# Reading a minibinder's interface with Der

The target is the KH-like domain of the GTPase Der from Rhodopseudomonas palustris.

Target sequence: TRVSTAALNRWFEQAVAQNPPPAVAGRRLKLNYVTQTKARPPSFVVFCSRADAVPESYLRYLVNSLRGVFKLPGTPVRITLREKA

Starting binder sequence: SDFDAIIIFDLLMNLAENGGARSADSILAEFPESRFSPSGRRAYRIVRDLFAGNPAALEKLANMSPDEVYDLHDEILRQAQ

The predicted pose of the binder on its target:
């Protein structure tokens, strides 16, 4: 399943707004945008300011939210992080 | 591949966000074509053909809404397949 980048980013903006990521070492973590890299299995990349600062629990939140919104229950979904260039 | 899609998206967003301060050619140099699979190179060439040496196109990109840039990204990947 492939999700349009616009739909994906509309979801992403709402997911982050509803549950902002925690500040790390007193500094704000910026999550810029997301794109889908593969359809099978559905794989996504979140671009961010500091990939090593994103808690594993926050990634789980994003995976669960994405799975629910795009109707992917039981589907192995991968989200990886990249620092924005 | 996953890596190619990441790189093309990152390239396009960098062009959109930084085109006023940096030339398209300068930004493209950070994304060497040799790092891409064959399909990634096709997408890279589409981006290069649109923006290299073309300040008017870069200005148009910088004025696009986020949704327009996201749609352009999806179109470039589709054309490259």
């Amino acid at each position: 399943t492939r999700v349009s980048t616009a739909a994906l980013n509309r979801w992403f903006e709402q997911a982050v707004a509803q549950n902002p990521p925690p500040a790390v070492a007193g500094r704000r973590l910026k999550l810029n945008y997301v794109t889908q890299t593969k359809a099978r299995p559905p794989s996504f990349v979140v671009f961010c300011s500091r990939a090593d600062a994103v808690p594993e629990s926050y990634l789980r939140y994003l995976v669960n939210s994405l799975r629910g919104v795009f109707k992917l229950p039981g589907t192995p979904v991968r989200i990886t992080l990249r620092e924005k260039a | 591949s996953d890596f190619d899609a990441i790189i093309i998206f990152d390239l396009l967003m960098n062009l959109a966000e930084n085109g006023g301060a940096r030339s398209a050619d300068s930004i493209l140099a950070e994304f060497p074509e040799s790092r891409f699979s064959p399909s990634g190179r096709r997408a890279y060439r589409i981006v290069r053909d649109l923006f290299a040496g073309n300040p008017a196109a870069l200005e148009k990109l910088a004025n696009m809404s986020p949704d327009e840039v996201y749609d352009l990204h999806d179109e470039i990947l589709r054309q490259a397949q």

All structures and outcomes here are computed, so a model, not an experiment, settles each comparison.

## 1. F31->Y

Binder F31 sits in a loop against target A85. What does adding a hydroxyl, F31->Y, do?

Prediction: The variant scores below the parent sequence, the best design so far, which changes only when a variant outscores it. The model cannot place this binder reliably, but the contact may prefer a nonpolar ring.

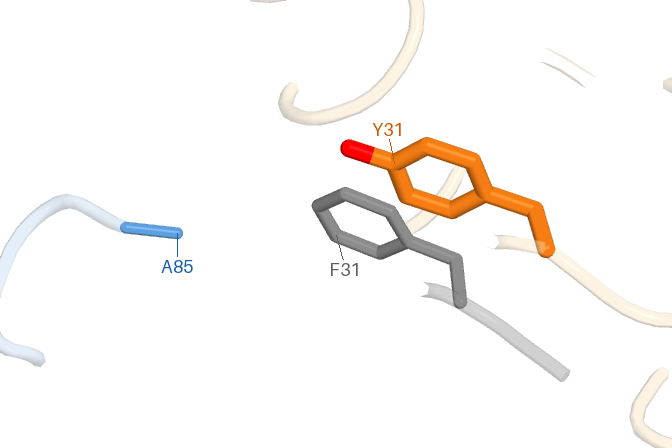
F31->Y beside target A85, with the old side chain gray, the new one orange and the target blue. Dashes in these pictures mark polar contacts in a single prediction; a bond that most other predictions lack is treated as absent in the text.

## 2. Y70->F

On binder helix 5, Y70 rests against target T5, A6 and N9. How does Y70->F, which removes its hydroxyl, fare?

Prediction: By the model, binding is less likely, and the binder's position is uncertain. Since the ring remains, the hydroxyl probably contributes, although no hydrogen bond is evident to explain it.

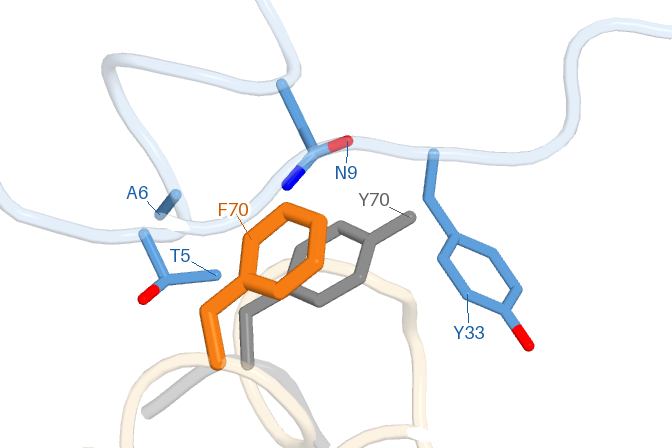
Y70->F overlaid on the parent pose, with target T5, A6, N9 and Y33.

## 3. E17->F

E17, on binder helix 1, forms a salt bridge with target K84. What if E17->F trades charge for an aromatic ring?

Prediction: It scores below the parent sequence. No dependable arrangement emerges, but phenylalanine cannot form that salt bridge, a plausible cost.

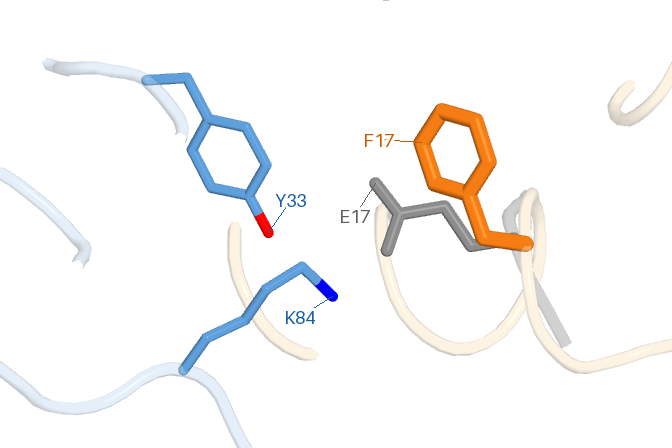
E17->F overlaid on the parent pose, with target Y33 and K84.

## 4. Y70->R

Return to binder Y70, lying against target T5, A6 and N9. How does a flexible, positive replacement, Y70->R, compare?

Prediction: The model finds it less likely to bind and leaves its placement unresolved. This patch may favor a neutral ring with a polar tip.

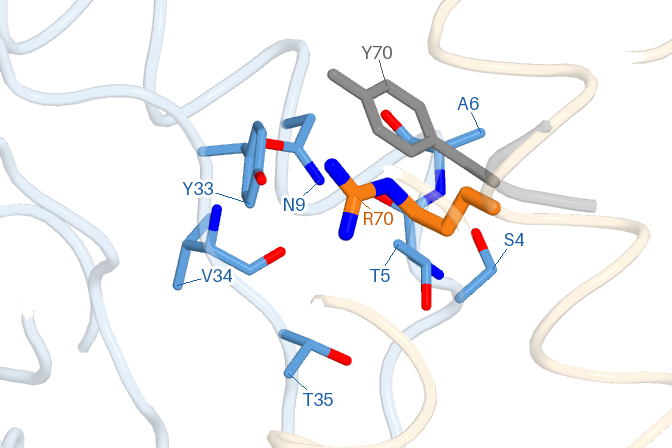
Y70->R overlaid on the parent pose, near target T5, A6, N9 and Y33.

## 5. D71->A

Binder D71, on helix 5, only grazes target A6. What follows from trimming it with D71->A?

Prediction: The variant scores below the parent sequence, with no trustworthy model of the complex. So faint a contact does not explain the loss.

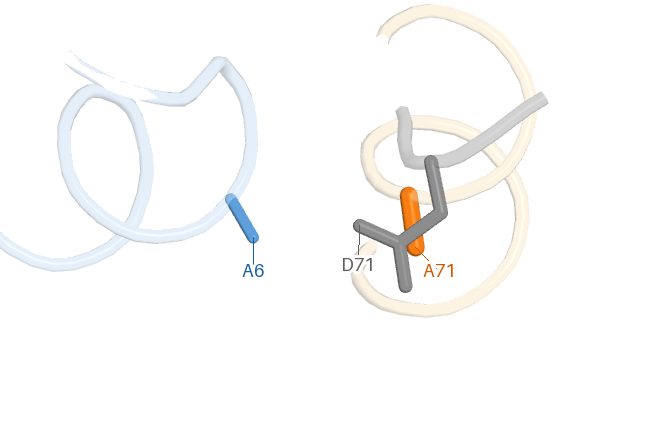
D71->A beside target A6.

## 6. F9->L

On binder helix 1, F9 nestles among target T5, Y33, T35 and F47. What happens with the smaller, still hydrophobic F9->L?

Prediction: It scores above the parent sequence and is carried forward. L9 touches only target Y33 and T35, but binder D10 gains a hydrogen bond to target Y33 and a salt bridge with target K84, while binder Y70 also reaches Y33. Less bulk may let these neighbors settle closer.

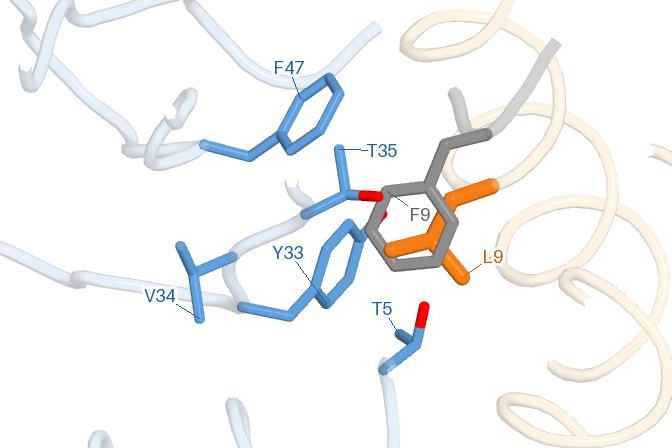
F9->L among target T5, Y33, V34, T35 and F47.

## 7. H73->F

Binder H73, on helix 5, hydrogen-bonds to target T5. How does the ring exchange H73->F turn out?

Prediction: Binding is far less likely, by the model, which settles on no clear pose. Phenylalanine's side chain cannot make that hydrogen bond, suggesting that polarity matters here.

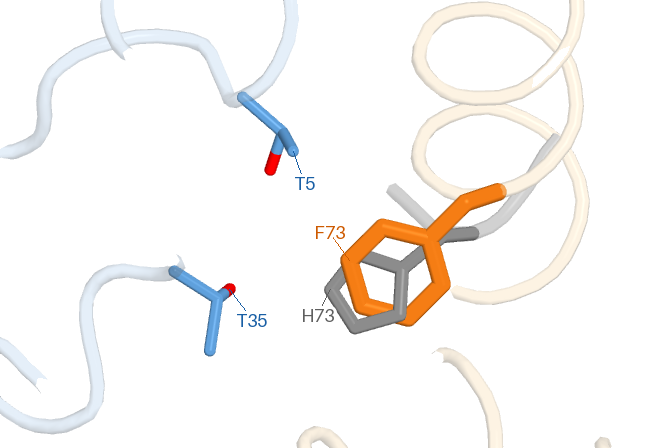
H73->F beside target T5 and T35.

## 8. I7->T

I7, on binder helix 1, leans against target R82. What would you expect from the small, polar I7->T?

Prediction: It scores far below the parent sequence and cannot be positioned with confidence. The contact alone does not explain this, though threonine's weaker preference for helices could contribute.

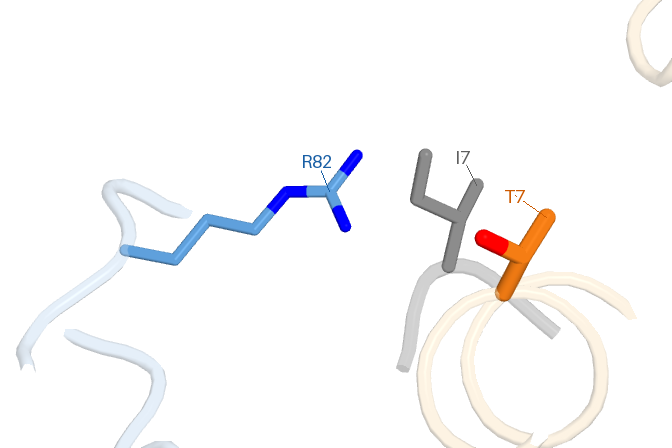
I7->T beside target R82.

## 9. D10->N

Binder D10, on helix 1, touches target F47 and K84, pairs with K84's charge, and hydrogen-bonds to target Y33 and the A85 backbone. What if D10->N keeps the shape but removes the charge?

Prediction: The model rates it far less likely to bind and offers no reliable structure. The site seems to want a carboxylate, with its negative charge and two hydrogen-bond-accepting oxygens.

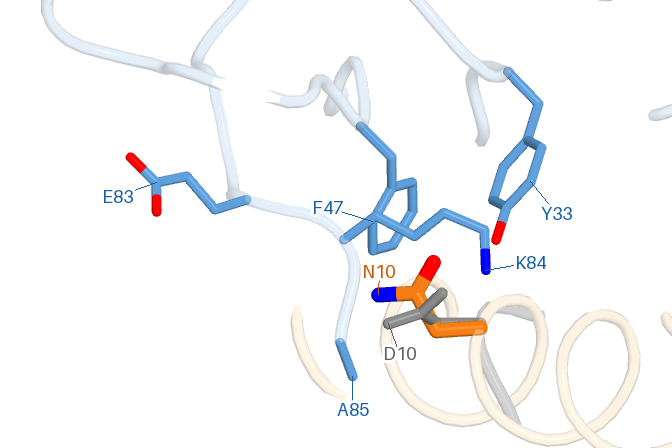
D10->N overlaid on the parent pose, with target Y33, F47, K84 and A85.

## 10. I6->A

From binder helix 1, I6 contacts T35, T37, V45, F47 and R82 on the target's strands. Where does cutting it to a methyl, I6->A, lead?

Prediction: This variant scores far above the parent sequence and takes its place. Binder A6 touches just target V45 and F47, and binder D10 loses its salt bridge with target K84. Isoleucine may have been propping the helix away from the sheet: more contacts need not mean a better fit.

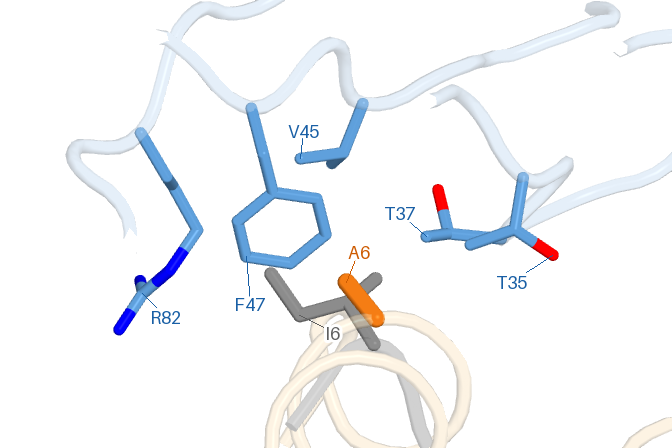
I6->A facing target T35, T37, V45, F47 and R82.

## 11. I7->D + P66->K

Binder I7 now only brushes target R82, and P66, on binder helix 5, has no lasting target contact. What does I7->D + P66->K bring?

Prediction: The pair is more likely to bind, by the model, and both replacements are kept. Binder D7 lies against target R82 and forms a salt bridge with it, while binder K66 skims target E13. Binder D4 also pairs with R82, binder N14 hydrogen-bonds to target K84, and binder A6 leaves target F47. Charge pairing at R82 is a plausible reason, but neither replacement is tested alone.

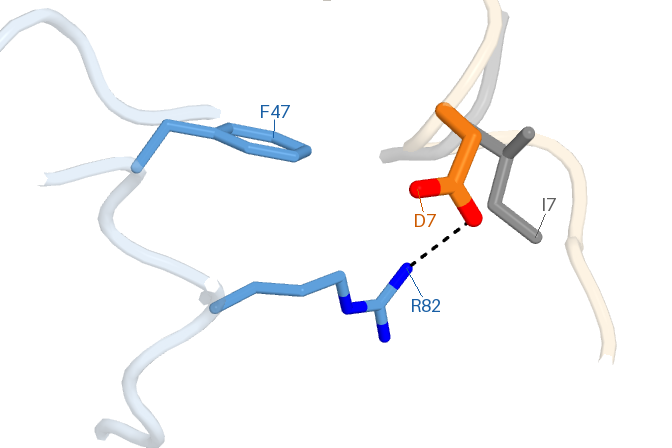
I7->D beside target F47 and R82.

## 12. D10->E

Binder D10 still meets target Y33, F47, K84 and A85. How does a longer acid, D10->E, compare?

Prediction: It scores below the parent sequence. E10 retains target F47 and forms a salt bridge with target R82, but the hydrogen bonds to Y33 and A85 disappear, as does binder N14's bond to K84. Reach apparently matters alongside charge.

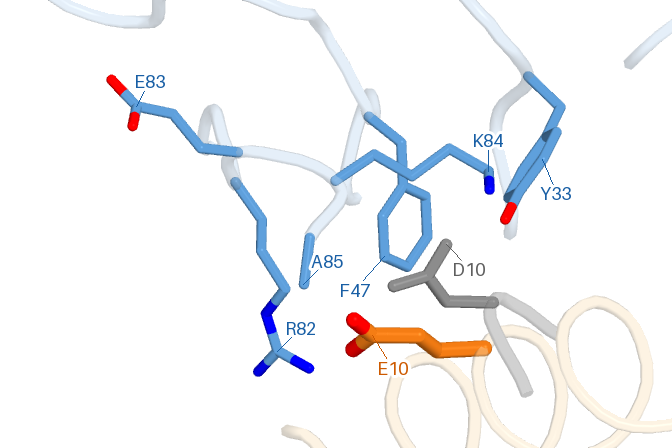
D10->E among target Y33, F47, R82, K84 and A85.

## 13. D10->S + E17->S

Binder D10 hydrogen-bonds to target Y33 and A85, while binder E17 pairs with target K84. What comes of D10->S + E17->S?

Prediction: By the model, binding is far less likely. S10 retains only target F47, S17 has no consistent partner, and binder N14 loses its bond to K84. Dismantling this polar network probably causes the drop, though each replacement's share is unknown.

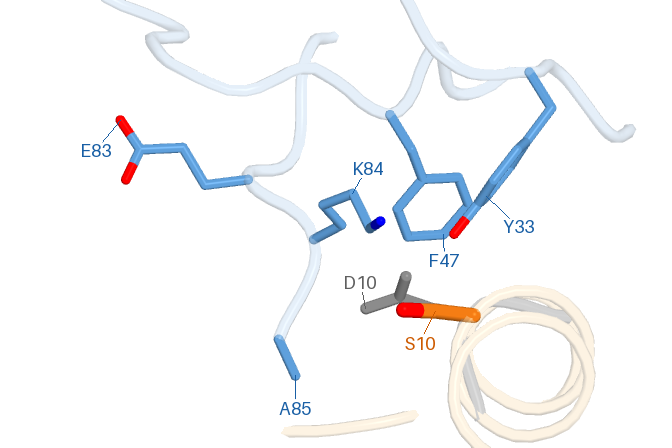
D10->S among target Y33, F47, K84 and A85.

## 14. Y70->R

Binder Y70 now touches target Y33 as well as T5, A6 and N9. How does Y70->R fare in this setting?

Prediction: It scores far below the parent sequence, again without a convincing pose. Arginine presumably cannot reproduce tyrosine's fit across this patch.

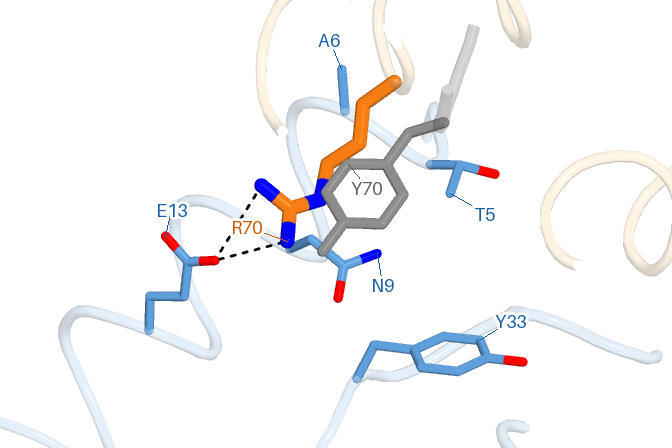
Y70->R near target T5, A6, N9, E13 and Y33.

## 15. A6->Y + L9->Y

Binder A6 touches target V45, and binder L9 meets target T5, Y33 and T35. What happens with A6->Y + L9->Y?

Prediction: The model judges it far less likely to bind. The binder shifts, placing Y6 against target Y33, F47 and K84, and Y9 against Y33. Binder K66 gains a salt bridge with target E13, but binder D7 no longer lies against target R82, and binder D10 loses Y33 and F47. Together, the rings probably crowd helix 1 out of position.

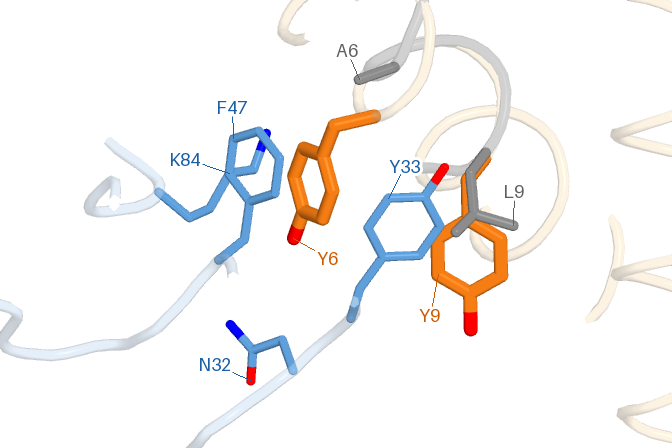
A6->Y + L9->Y near target N32, Y33, F47 and K84, with the old binder overlaid.

## 16. F31->G

Binder F31 still rests on target A85. What if F31->G removes the side chain altogether?

Prediction: The variant scores below the parent sequence. G31 makes no persistent contact. Binder D2, A6 and H73 gain interactions with target K38, F47 and T5, respectively, but binder D4's salt bridge and D7's packing with target R82 vanish, along with binder D10's bond to target Y33. Phenylalanine may help steady the loop and orient the binder.

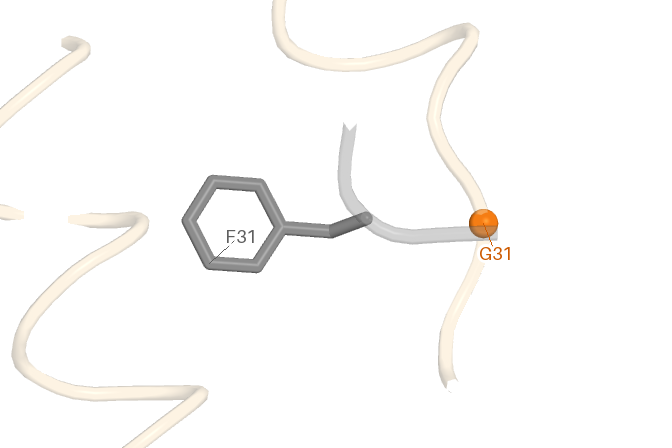
F31->G with the old binder overlaid and no target residue near enough to draw.

## 17. L9->M + N14->W

On binder helix 1, L9 contacts target T5, Y33 and T35, and N14 hydrogen-bonds to target K84. Where does L9->M + N14->W land?

Prediction: It scores far below the parent sequence. M9 retains only target Y33, W14 finds no stable partner, and binder H73 loses its packing against target T5 and its hydrogen bond to target T35. Either replacement, or both, could be disturbing the fit.

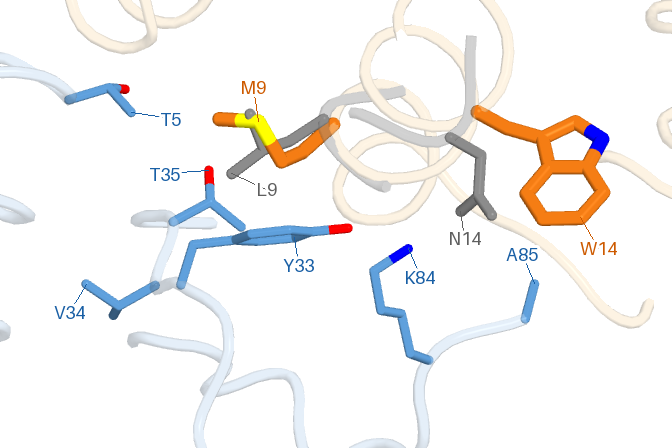
L9->M + N14->W near target T5, Y33, T35, K84 and A85.

## What this target wants

The best design carries F9->L + I6->A + I7->D + P66->K. By the model, it is far more likely to bind than the start, and its interface is confidently predicted.

Final binder sequence: SDFDAADILDLLMNLAENGGARSADSILAEFPESRFSPSGRRAYRIVRDLFAGNPAALEKLANMSKDEVYDLHDEILRQAQ

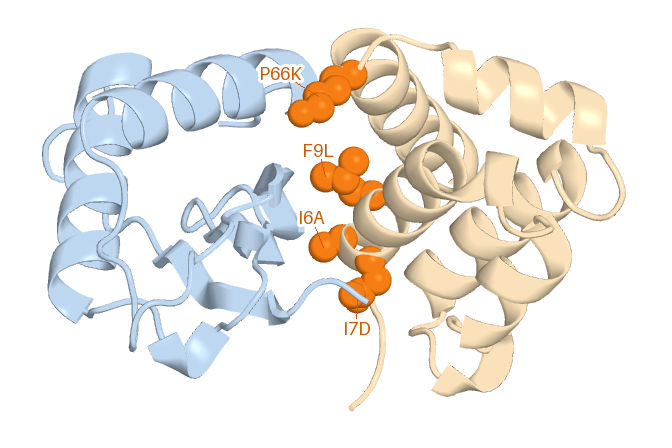
The final complex, with the target pale blue, the binder pale orange and side chains that differ from the start as orange spheres.

On binder helix 1, the predictions favor modest hydrophobic side chains facing the target's sheet: alanine at 6 and leucine at 9, with M13 against target Y33. Around them, they favor binder acids D4 and D7 at target R82, and binder N14 and E17 at target K84. Position 10 prefers aspartate, whose length and charge appear to suit target Y33 and the A85 backbone.

Elsewhere, the favored binder keeps phenylalanine at 31, tyrosine at 70, aspartate at 71 and hydrogen-bonding histidine at 73. Its D67 and D74 engage target R10 and T5, though neither is varied here.

The predictions argue against large rings at 6 and 9 together, threonine at 7, and neutralizing the acids near target K84. They appear to reward a well-seated helix more than any single residue's reach.